# Supplementary Note: Sequence Swaps in a Helical Minibinder for an AhpD Family Core Domain Protein

## Sequences and site

The target is an alkylhydroperoxidase AhpD family core domain-containing protein from the Terrabacteria group. The binder is a 77-residue minibinder.

Target sequence: MRLRILDTGHRLPQRLALAAMRLVGRTDPDPVAKLALYRPEFFGRSWMHFIEAVMRGPSEWSDAERELMAAFVSRLNECPFCVGIHECTTTMLSGSSMDADRLERWREADFESRIVAMFELLEKVTLSPKAVGPSDMAPLLEAGLSRSAIADGLNVCFLFNTVNRLANAFDFRWKSEADRIKLARGLIRIRYHVPEFVLR

Starting binder sequence: RRRRRRRRRRILRLLFEVQKKVIKFAKELKKEHGDDLTDEDVADITDTVIGQAFVYFAFFNDDDDDEAAALFKELAD

Computed backbone of the complex, before any changes:
């Protein structure tokens, strides 16, 4: 991680939490945990509630489909940290390998038409947000997506456009494939839910 | 229908609260730790928030209009 203050500048309670994570996990905590714990008032309650609502809340999109959208947006933003984790979660949840070729050539891949339509909007929102207008909804409606489904996909997009920029700005890196797989399993297991008594 | 509108409004509020905190964090970190976070990184984060608000206005201009507009102006600072 590029900023040493995000590695070593934690307040005492959070330093103890990181020390416990090192002991239990037998590895240095991942960059997401270090960022979240550096100043919990910025990344605590509202952050975790937003992520949970977006990624696992009630939706016409499955958990796997929202992880797929996360990976897709992360590739558009050239965020290898986020691509690595969310291609992994997509694979775990769908049971089918998500590889770089499918997302790189997504228009030619075997994605359903409703997913392709969502990807078109996500690409435009990510790369050209100021060019987005009301008429951009029509192709998604024609593909059978409800307005609620479109909103849910846009929320994933908004979340990951933020996360990708933070990860890139602080140069988040995976130390090993094992650490990436461990985080992916954890996210799936806890469904992005952190109990209220743990949050500030 | 009412349930979906209420859920959408809650998520919108969470989104803007999170984005405001992220912008504040990036600006404070830049101020305190100077050259380790570029002006471009901070601007990229803030411009992303503005773009998200614009997309919301383009698609979901209903009872949330005044609230979204107020949040957009606050974040554009």
């Amino acid at each position: 991680m590029r900023l040493r203050i995000l590695d070593t500048g934690h307040r005492l309670p959070q330093r103890l939490a990181l020390a416990a994570m090192r002991l239990v996990g037998r590895t240095d905590p991942d960059p997401v945990a270090k960022l979240a714990l550096y100043r919990p008032e910025f990344f605590g309650r509202s952050w975790m509630h937003f992520i949970e609502a977006v990624m696992r809340g009630p939706s016409e999109w499955s958990d796997a489909e929202r992880e797929l959208m996360a990976a897709f947006v992360s590739r558009l933003n050239e965020c290898p940290f986020c691509v690595g984790i969310h291609e992994c979660t997509t694979t775990m949840l769908s049971g089918s390998s998500m590889d770089a070729d499918r997302l790189e050539r997504w228009r030619e891949a075997d994605f359903e038409s409703r997913i392709v339509a969502m990807f078109e909007l996500l690409e435009k929102v990510t790369l050209s947000p100021k060019a987005v207008g009301p008429s951009d909804m029509a192709p998604l409606l024609e593909a059978g997506l409800s307005r609620s489904a479109i909103a849910d996909g846009l929320n994933v997009c908004f979340l990951f456009n933020t996360v990708n920029r933070l990860a890139n700005a602080f140069d988040f890196r995976w130390k090993s494939e094992a650490d990436r797989i461990k985080l992916a399993r954890g996210l799936i297991r806890i469904r992005y839910h952190v109990p209220e008594f743990v949050l500030r | 229908r009412r349930r979906r509108r209420r859920r959408r409004r809650r998520i919108l509020r969470l989104l803007f609260e999170v984005q405001k905190k992220v912008i504040k964090f990036a600006k404070e970190l830049k101020k305190e730790h100077g050259d380790d976070l570029t002006d471009e990184d901070v601007a990229d984060i803030t411009d992303t928030v503005i773009g998200q608000a614009f997309v919301y206005f383009a698609f979901f201009n209903d009872d949330d209009d005044d609230e979204a507009a107020a949040l957009f102006k606050e974040l554009a600072d």

The binding effects and structures described here all come from computation; none has been measured, and whether any mutant binds is unknown.

The site is a largely helical, mostly greasy groove. Binder helix 1 runs along target F42, S46, F50 and F170, with binder F25 among target L35, Y38, F42, F43 and F170. Binder helix 2 covers target F158 and a pocket where binder F59 meets target L121, V132, P134, M137 and L154. Charge sits at the edges: binder R7 pairs with target D152, and binder D41 and D44 with target R2 and R165.

Each mutant is compared with the template, the best design so far.

## D41->H and Q52->N

Both swaps are in helix 2. In the template, D41 forms a salt bridge with target R2 and packs against target A169, while the Q52 side chain hydrogen-bonds to the backbone of target F158. The double mutant is predicted to be beneficial, by a plain margin, and becomes the template. H41 still touches R2 and A169 but without the salt bridge. N52 keeps its bond to F158 and adds one to target T162, a polar gain that may help, though the swaps are not separated.

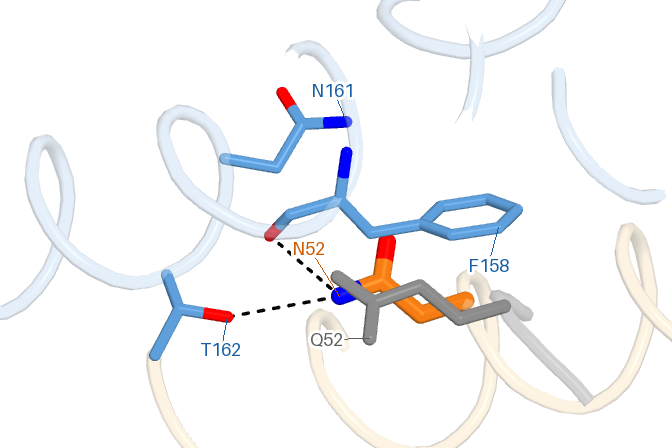
Close-up of Q52->N with target F158, N161 and T162; the old side chain is gray, the new one orange and the target's residues blue. Dashes in these pictures mark polar contacts in a single prediction; some don't hold up in repeat predictions, and the text doesn't count them.

## R7->L, L14->F, I45->V and N52->W

R7 bonds to the backbone of target P58 and pairs with target D152. L14 sits on target S46, H49 and F50, I45 on target R165 and L166, and N52 on target F158 and T162. This mutant is predicted to weaken binding severely, and the template stays. The model no longer places the binder with confidence, so no new contacts can be read. Losing the charge of R7 and the polar group of N52 could both contribute, but nothing here divides the blame.

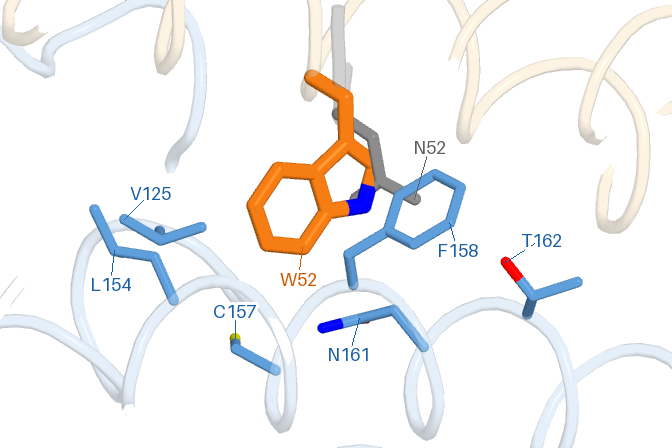
Close-up of N52->W with target V125, L154, C157, F158, N161 and T162.

## F25->M and D44->L

F25, in helix 1, packs among target L35, Y38, F42, F43 and F170; D44, in helix 2, only grazes target R165. The pair is predicted to be neutral, and the template is kept. M25 holds every F25 contact except Y38, and L44 rests on R165. Methionine is also large and greasy, which probably explains why it is tolerated.

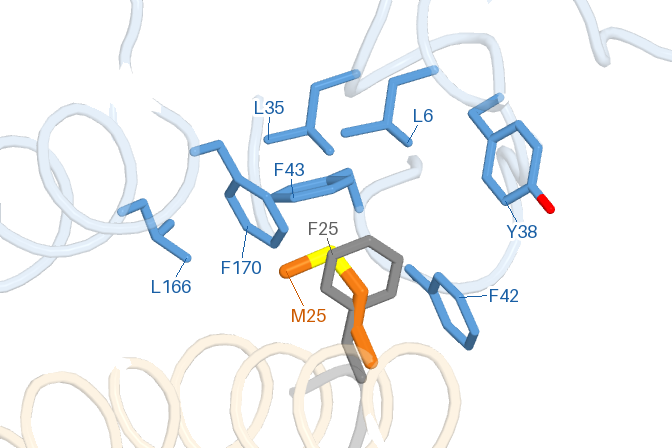
Close-up of F25->M with target L6, L35, Y38, F42, F43, L166 and F170.

## I11->V and F54->M

I11 lies on target F50 and A53 from helix 1, and F54 on target P129 and K130 from helix 2. By the score this mutant is neither superior nor inferior, and it is not carried forward. V11 retains F50 and M54 retains K130, each losing one neighbor. Both swaps keep a greasy side chain, which may be why little changes.

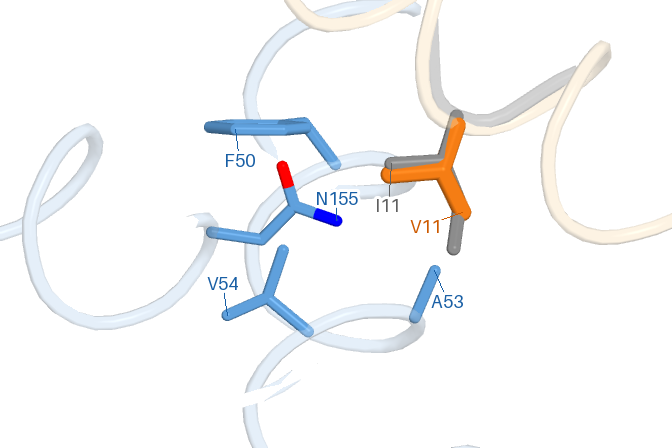
Close-up of I11->V with target F50, A53, V54 and N155.

## L15->I and F25->Q

L15 packs on target F50 and F158, and F25 fills its cluster around target F42 and F170. Together the swaps are predicted to be strongly deleterious; the template is unchanged. I15 keeps both contacts and adds target N155, whereas Q25 reaches only F42 and F43. A polar side chain among greasy residues is a likely cost, although the pair was tried only together.

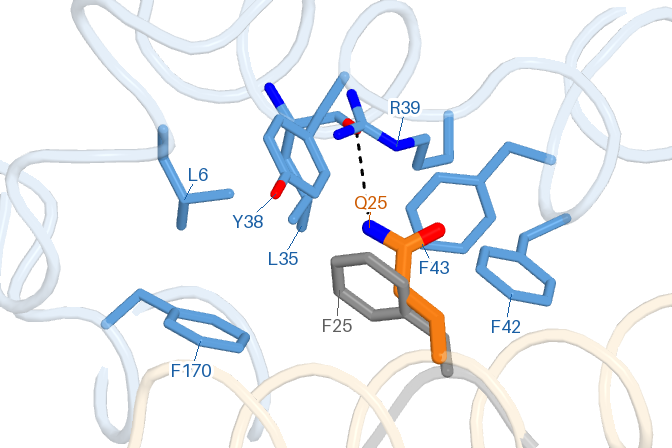
Close-up of F25->Q with target L6, L35, Y38, R39, F42, F43 and F170.

## E17->R and L29->G

Both positions are in helix 1: E17 touches target S46, and L29 packs on target L3 and F170. The mutant is predicted to be very harmful, so the template stands. Neither new residue makes a steady contact with the target. Glycine has no side chain to cover L3 and F170, a probable part of the loss, but the effect of R17 cannot be separated from it.

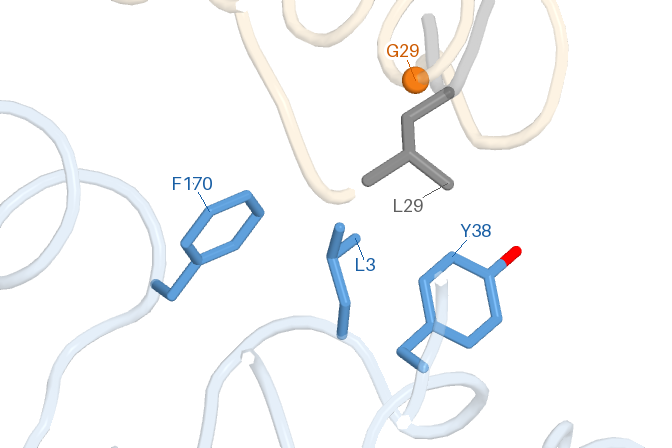
Close-up of L29->G with target L3, Y38 and F170.

## L15->V and F25->L

The same two helix 1 positions change again, L15 from its place on target F50 and F158, and F25 from its five-residue cluster. This mutant is inferior by the score, and the template remains. V15 still meets F50 and F158, but L25 reaches only target F42 and F43. Leucine is greasy yet smaller than phenylalanine, so it may fill the cluster less well.

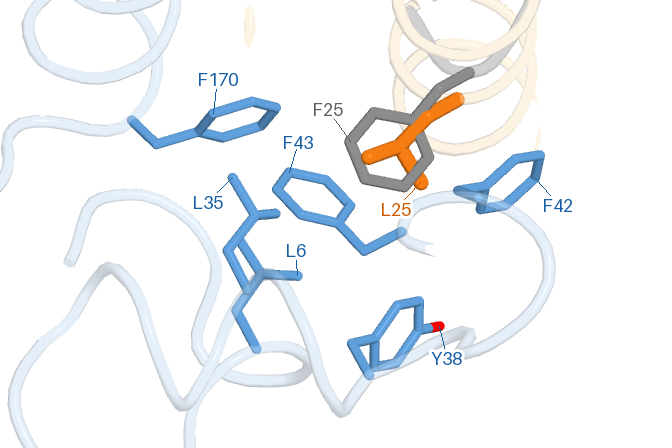
Close-up of F25->L with target L6, L35, Y38, F42, F43 and F170.

## F25->Y and L29->F

F25 again starts in its cluster, with L29 one helical turn along on target L3 and F170. The double mutant is predicted to be harmless but no improvement, and the template is retained. Y25 contacts target L35, R39 and F42, while F29 spans L3, I5, Y38 and F170. Both new side chains are large and aromatic, so lost and gained packing may roughly balance.

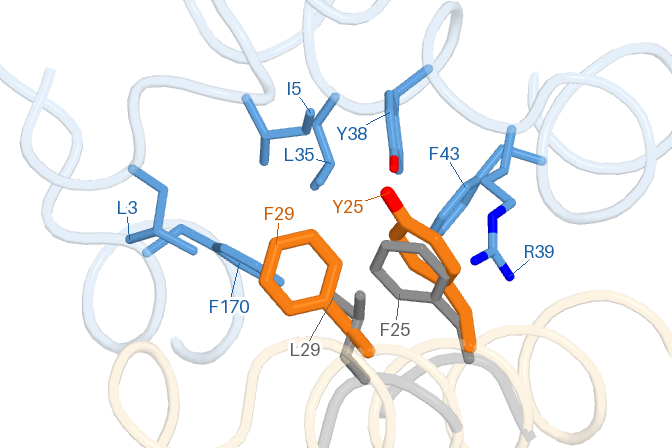
Close-up of F25->Y and L29->F with target L3, I5, L35, Y38, R39, F43 and F170.

## V22->L and N52->L

V22 packs on target T162 and L166 from helix 1; N52 bonds to the backbone of F158 and to T162 from helix 2. The swaps are predicted to weaken binding greatly, and the template holds. L22 shifts to target F43 and L166, and L52 packs on F158 and N161 without any hydrogen bond. Leucine cannot replace that polar bonding, a plausible reason, though L22 may also contribute.

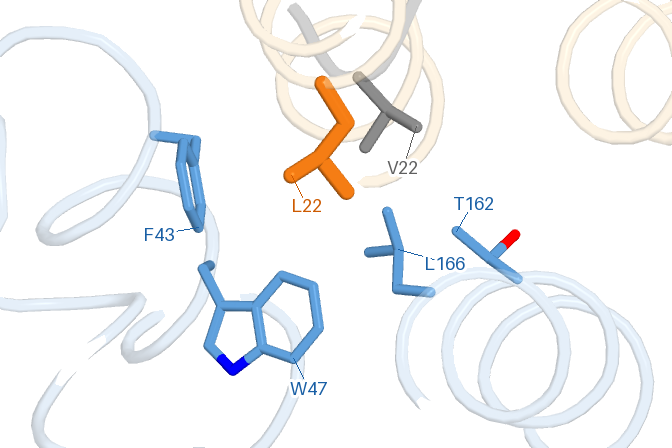
Close-up of V22->L with target F43, W47, T162 and L166.

## R7->Q, K24->E, F25->W and F59->N

R7 holds target P58 and D152, K24 touches target F42, F25 fills its cluster, and F59 is buried against target L121, V132, P134, D136, M137 and L154. The mutant is predicted to be deleterious, and the template does not change. Q7 keeps only packing on P58, E24 has no steady contact, and N59 touches M137 alone. W25 packs well, even adding target L6. The small polar N59 is a likely weak point, but four swaps are mixed.

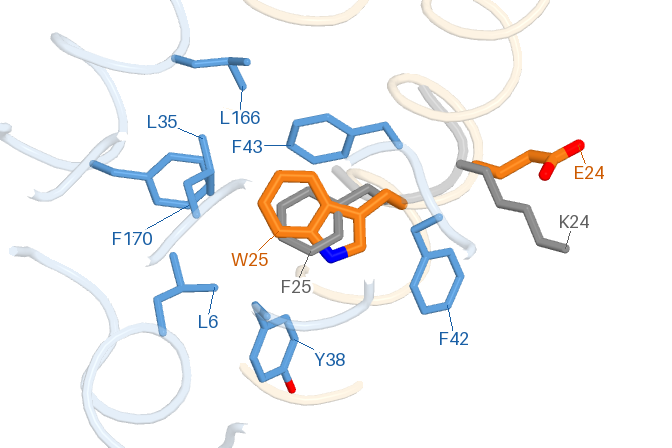
Close-up of F25->W and K24->E with target L6, L35, Y38, F42, F43, L166 and F170.

## L29->M and D36->E

L29 packs on target L3 and F170, and D36, in the loop after helix 1, on L3. This mutant is superior by the score and replaces the template. M29 now touches target Y38 and F170, while E36 stays on L3 and keeps its negative charge. The contacts change too little to explain the gain or assign it to either swap.

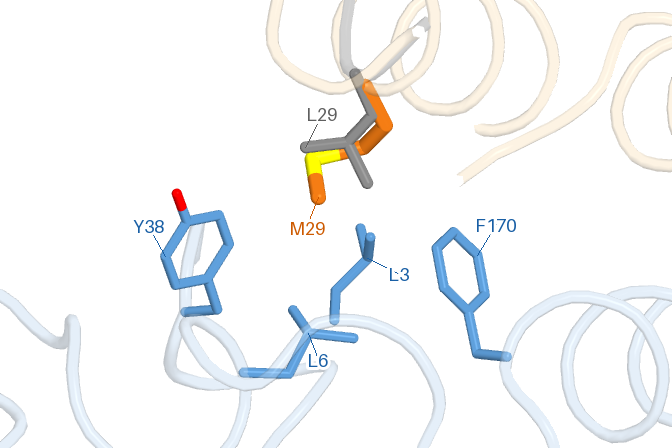
Close-up of L29->M with target L3, L6, Y38 and F170.

## K21->D, L37->F, G51->N and L71->Q

K21 packs on target F42 and bonds to S46, L37 packs on target F170, G51 grazes target P129, and L71, in helix 3, has no steady contact. Together the swaps are predicted to strengthen binding, and this mutant becomes the template. D21 keeps F42 but loses the S46 bond; F37 stays on F170; N51 packs on P129 and bonds to target K130; Q71 remains off the interface. The new polar contact of N51 may help, but no swap is tested alone.

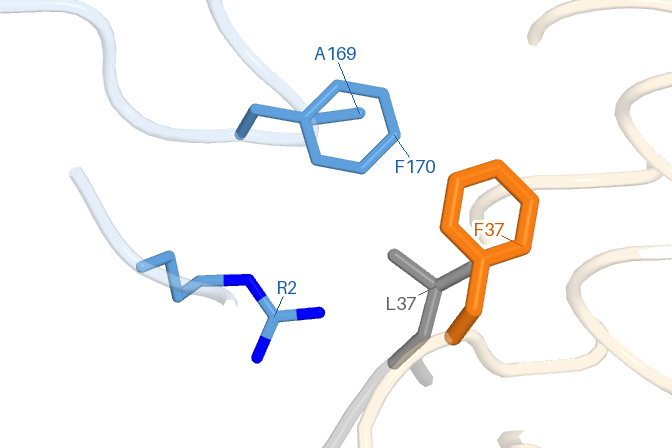
Close-up of L37->F with target R2, A169 and F170.

## R7->V, E32->F, E36->S and F59->H

R7 and E32 form salt bridges with target D152 and R39. E36 packs on target L3 and bonds to R2 through its own backbone, and F59 fills its pocket. The mutant is predicted to be profoundly harmful; the template is kept. V7 and F32 find no steady contact, S36 keeps both of its interactions, and H59 retains only P134 from the old packing, adding G133 and a bond to the V132 backbone. Two lost charge pairs probably matter, alongside the emptier pocket.

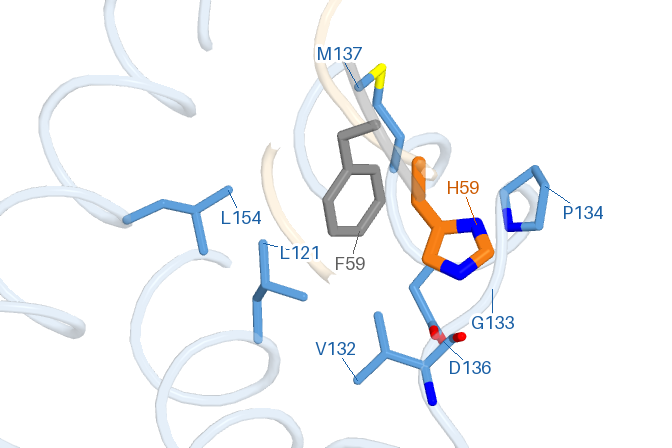
Close-up of F59->H with target L121, V132, G133, P134, D136, M137 and L154.

## V22->A, F25->L, E32->L and N52->Q

V22 packs on target T162 and L166, F25 fills its cluster, E32 pairs with target R39, and N52 bonds to the F158 backbone. The combination is predicted to weaken binding, and the template survives. A22 and L32 barely reach their old partners, and L25 keeps only F42, F43 and F170. Q52 even gains bonds to target N161 and T162. Lost bulk and charge elsewhere may outweigh that gain.

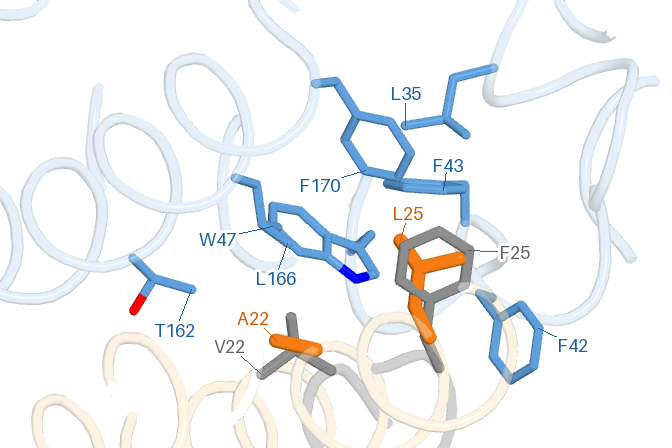
Close-up of F25->L and V22->A with target L35, F42, F43, W47, T162, L166 and F170.

## L15->F and T48->S

L15 packs on target F50 and F158, and T48, in helix 2, packs on target N161 and bonds to R165. The pair is inferior by the score, leaving the template in place. F15 keeps both of its neighbors; S48 touches R165 but loses the hydrogen bond and N161. That lost bond may contribute, but so may the bulk of F15.

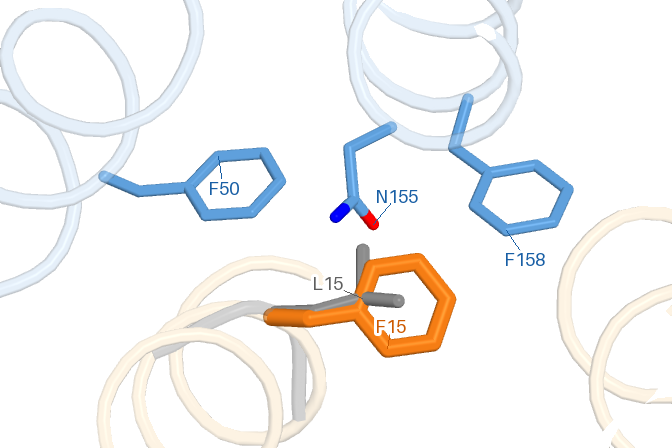
Close-up of L15->F with target F50, N155 and F158.

## Final design

The best design is the template carrying D41->H, Q52->N, L29->M, D36->E, K21->D, L37->F, G51->N and L71->Q. It is predicted to be far superior to the starting design.

Final binder sequence: RRRRRRRRRRILRLLFEVQKDVIKFAKEMKKEHGDEFTDEHVADITDTVINNAFVYFAFFNDDDDDEAAAQFKELAD

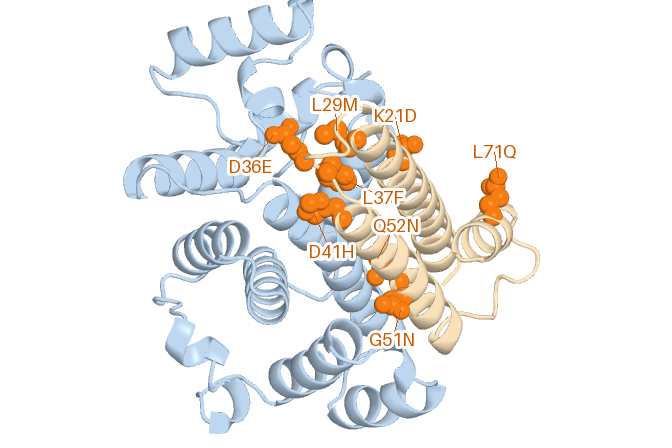
The whole final complex, with the target pale blue, the binder pale orange and the side chains that differ from the start shown as orange spheres.

## What this target wants from a binder

The predictions favor a large, greasy side chain at binder 25, against target L35, F42, F43 and F170. Phenylalanine stays throughout; methionine and tyrosine are tolerated in pairs, while glutamine and leucine appear only in losing mutants. Position 29 also favors greasy bulk: methionine arrives in a winning pair, phenylalanine in a neutral one and glycine in a losing one. Leucine at 15 and valine at 22 are the safer choices, since every replacement tried falls in a losing combination. Phenylalanine at 59 suits its deep pocket, and the polar replacements there lose too.

At the polar spots, the predictions favor asparagine at 52, beside the F158 backbone. Bulky, greasy replacements there accompany heavy losses, and even glutamine, with more hydrogen bonds, sits in a losing mutant. Arginine at 7 and glutamate at 32 are worth keeping for target D152 and R39, because mutants lacking either charge all fare worse. What to avoid, then, is polarity or missing bulk in the greasy clusters, and greasy side chains where a charge or hydrogen bond is in use. Because the swaps came in groups, these remain tendencies rather than proven single-residue effects.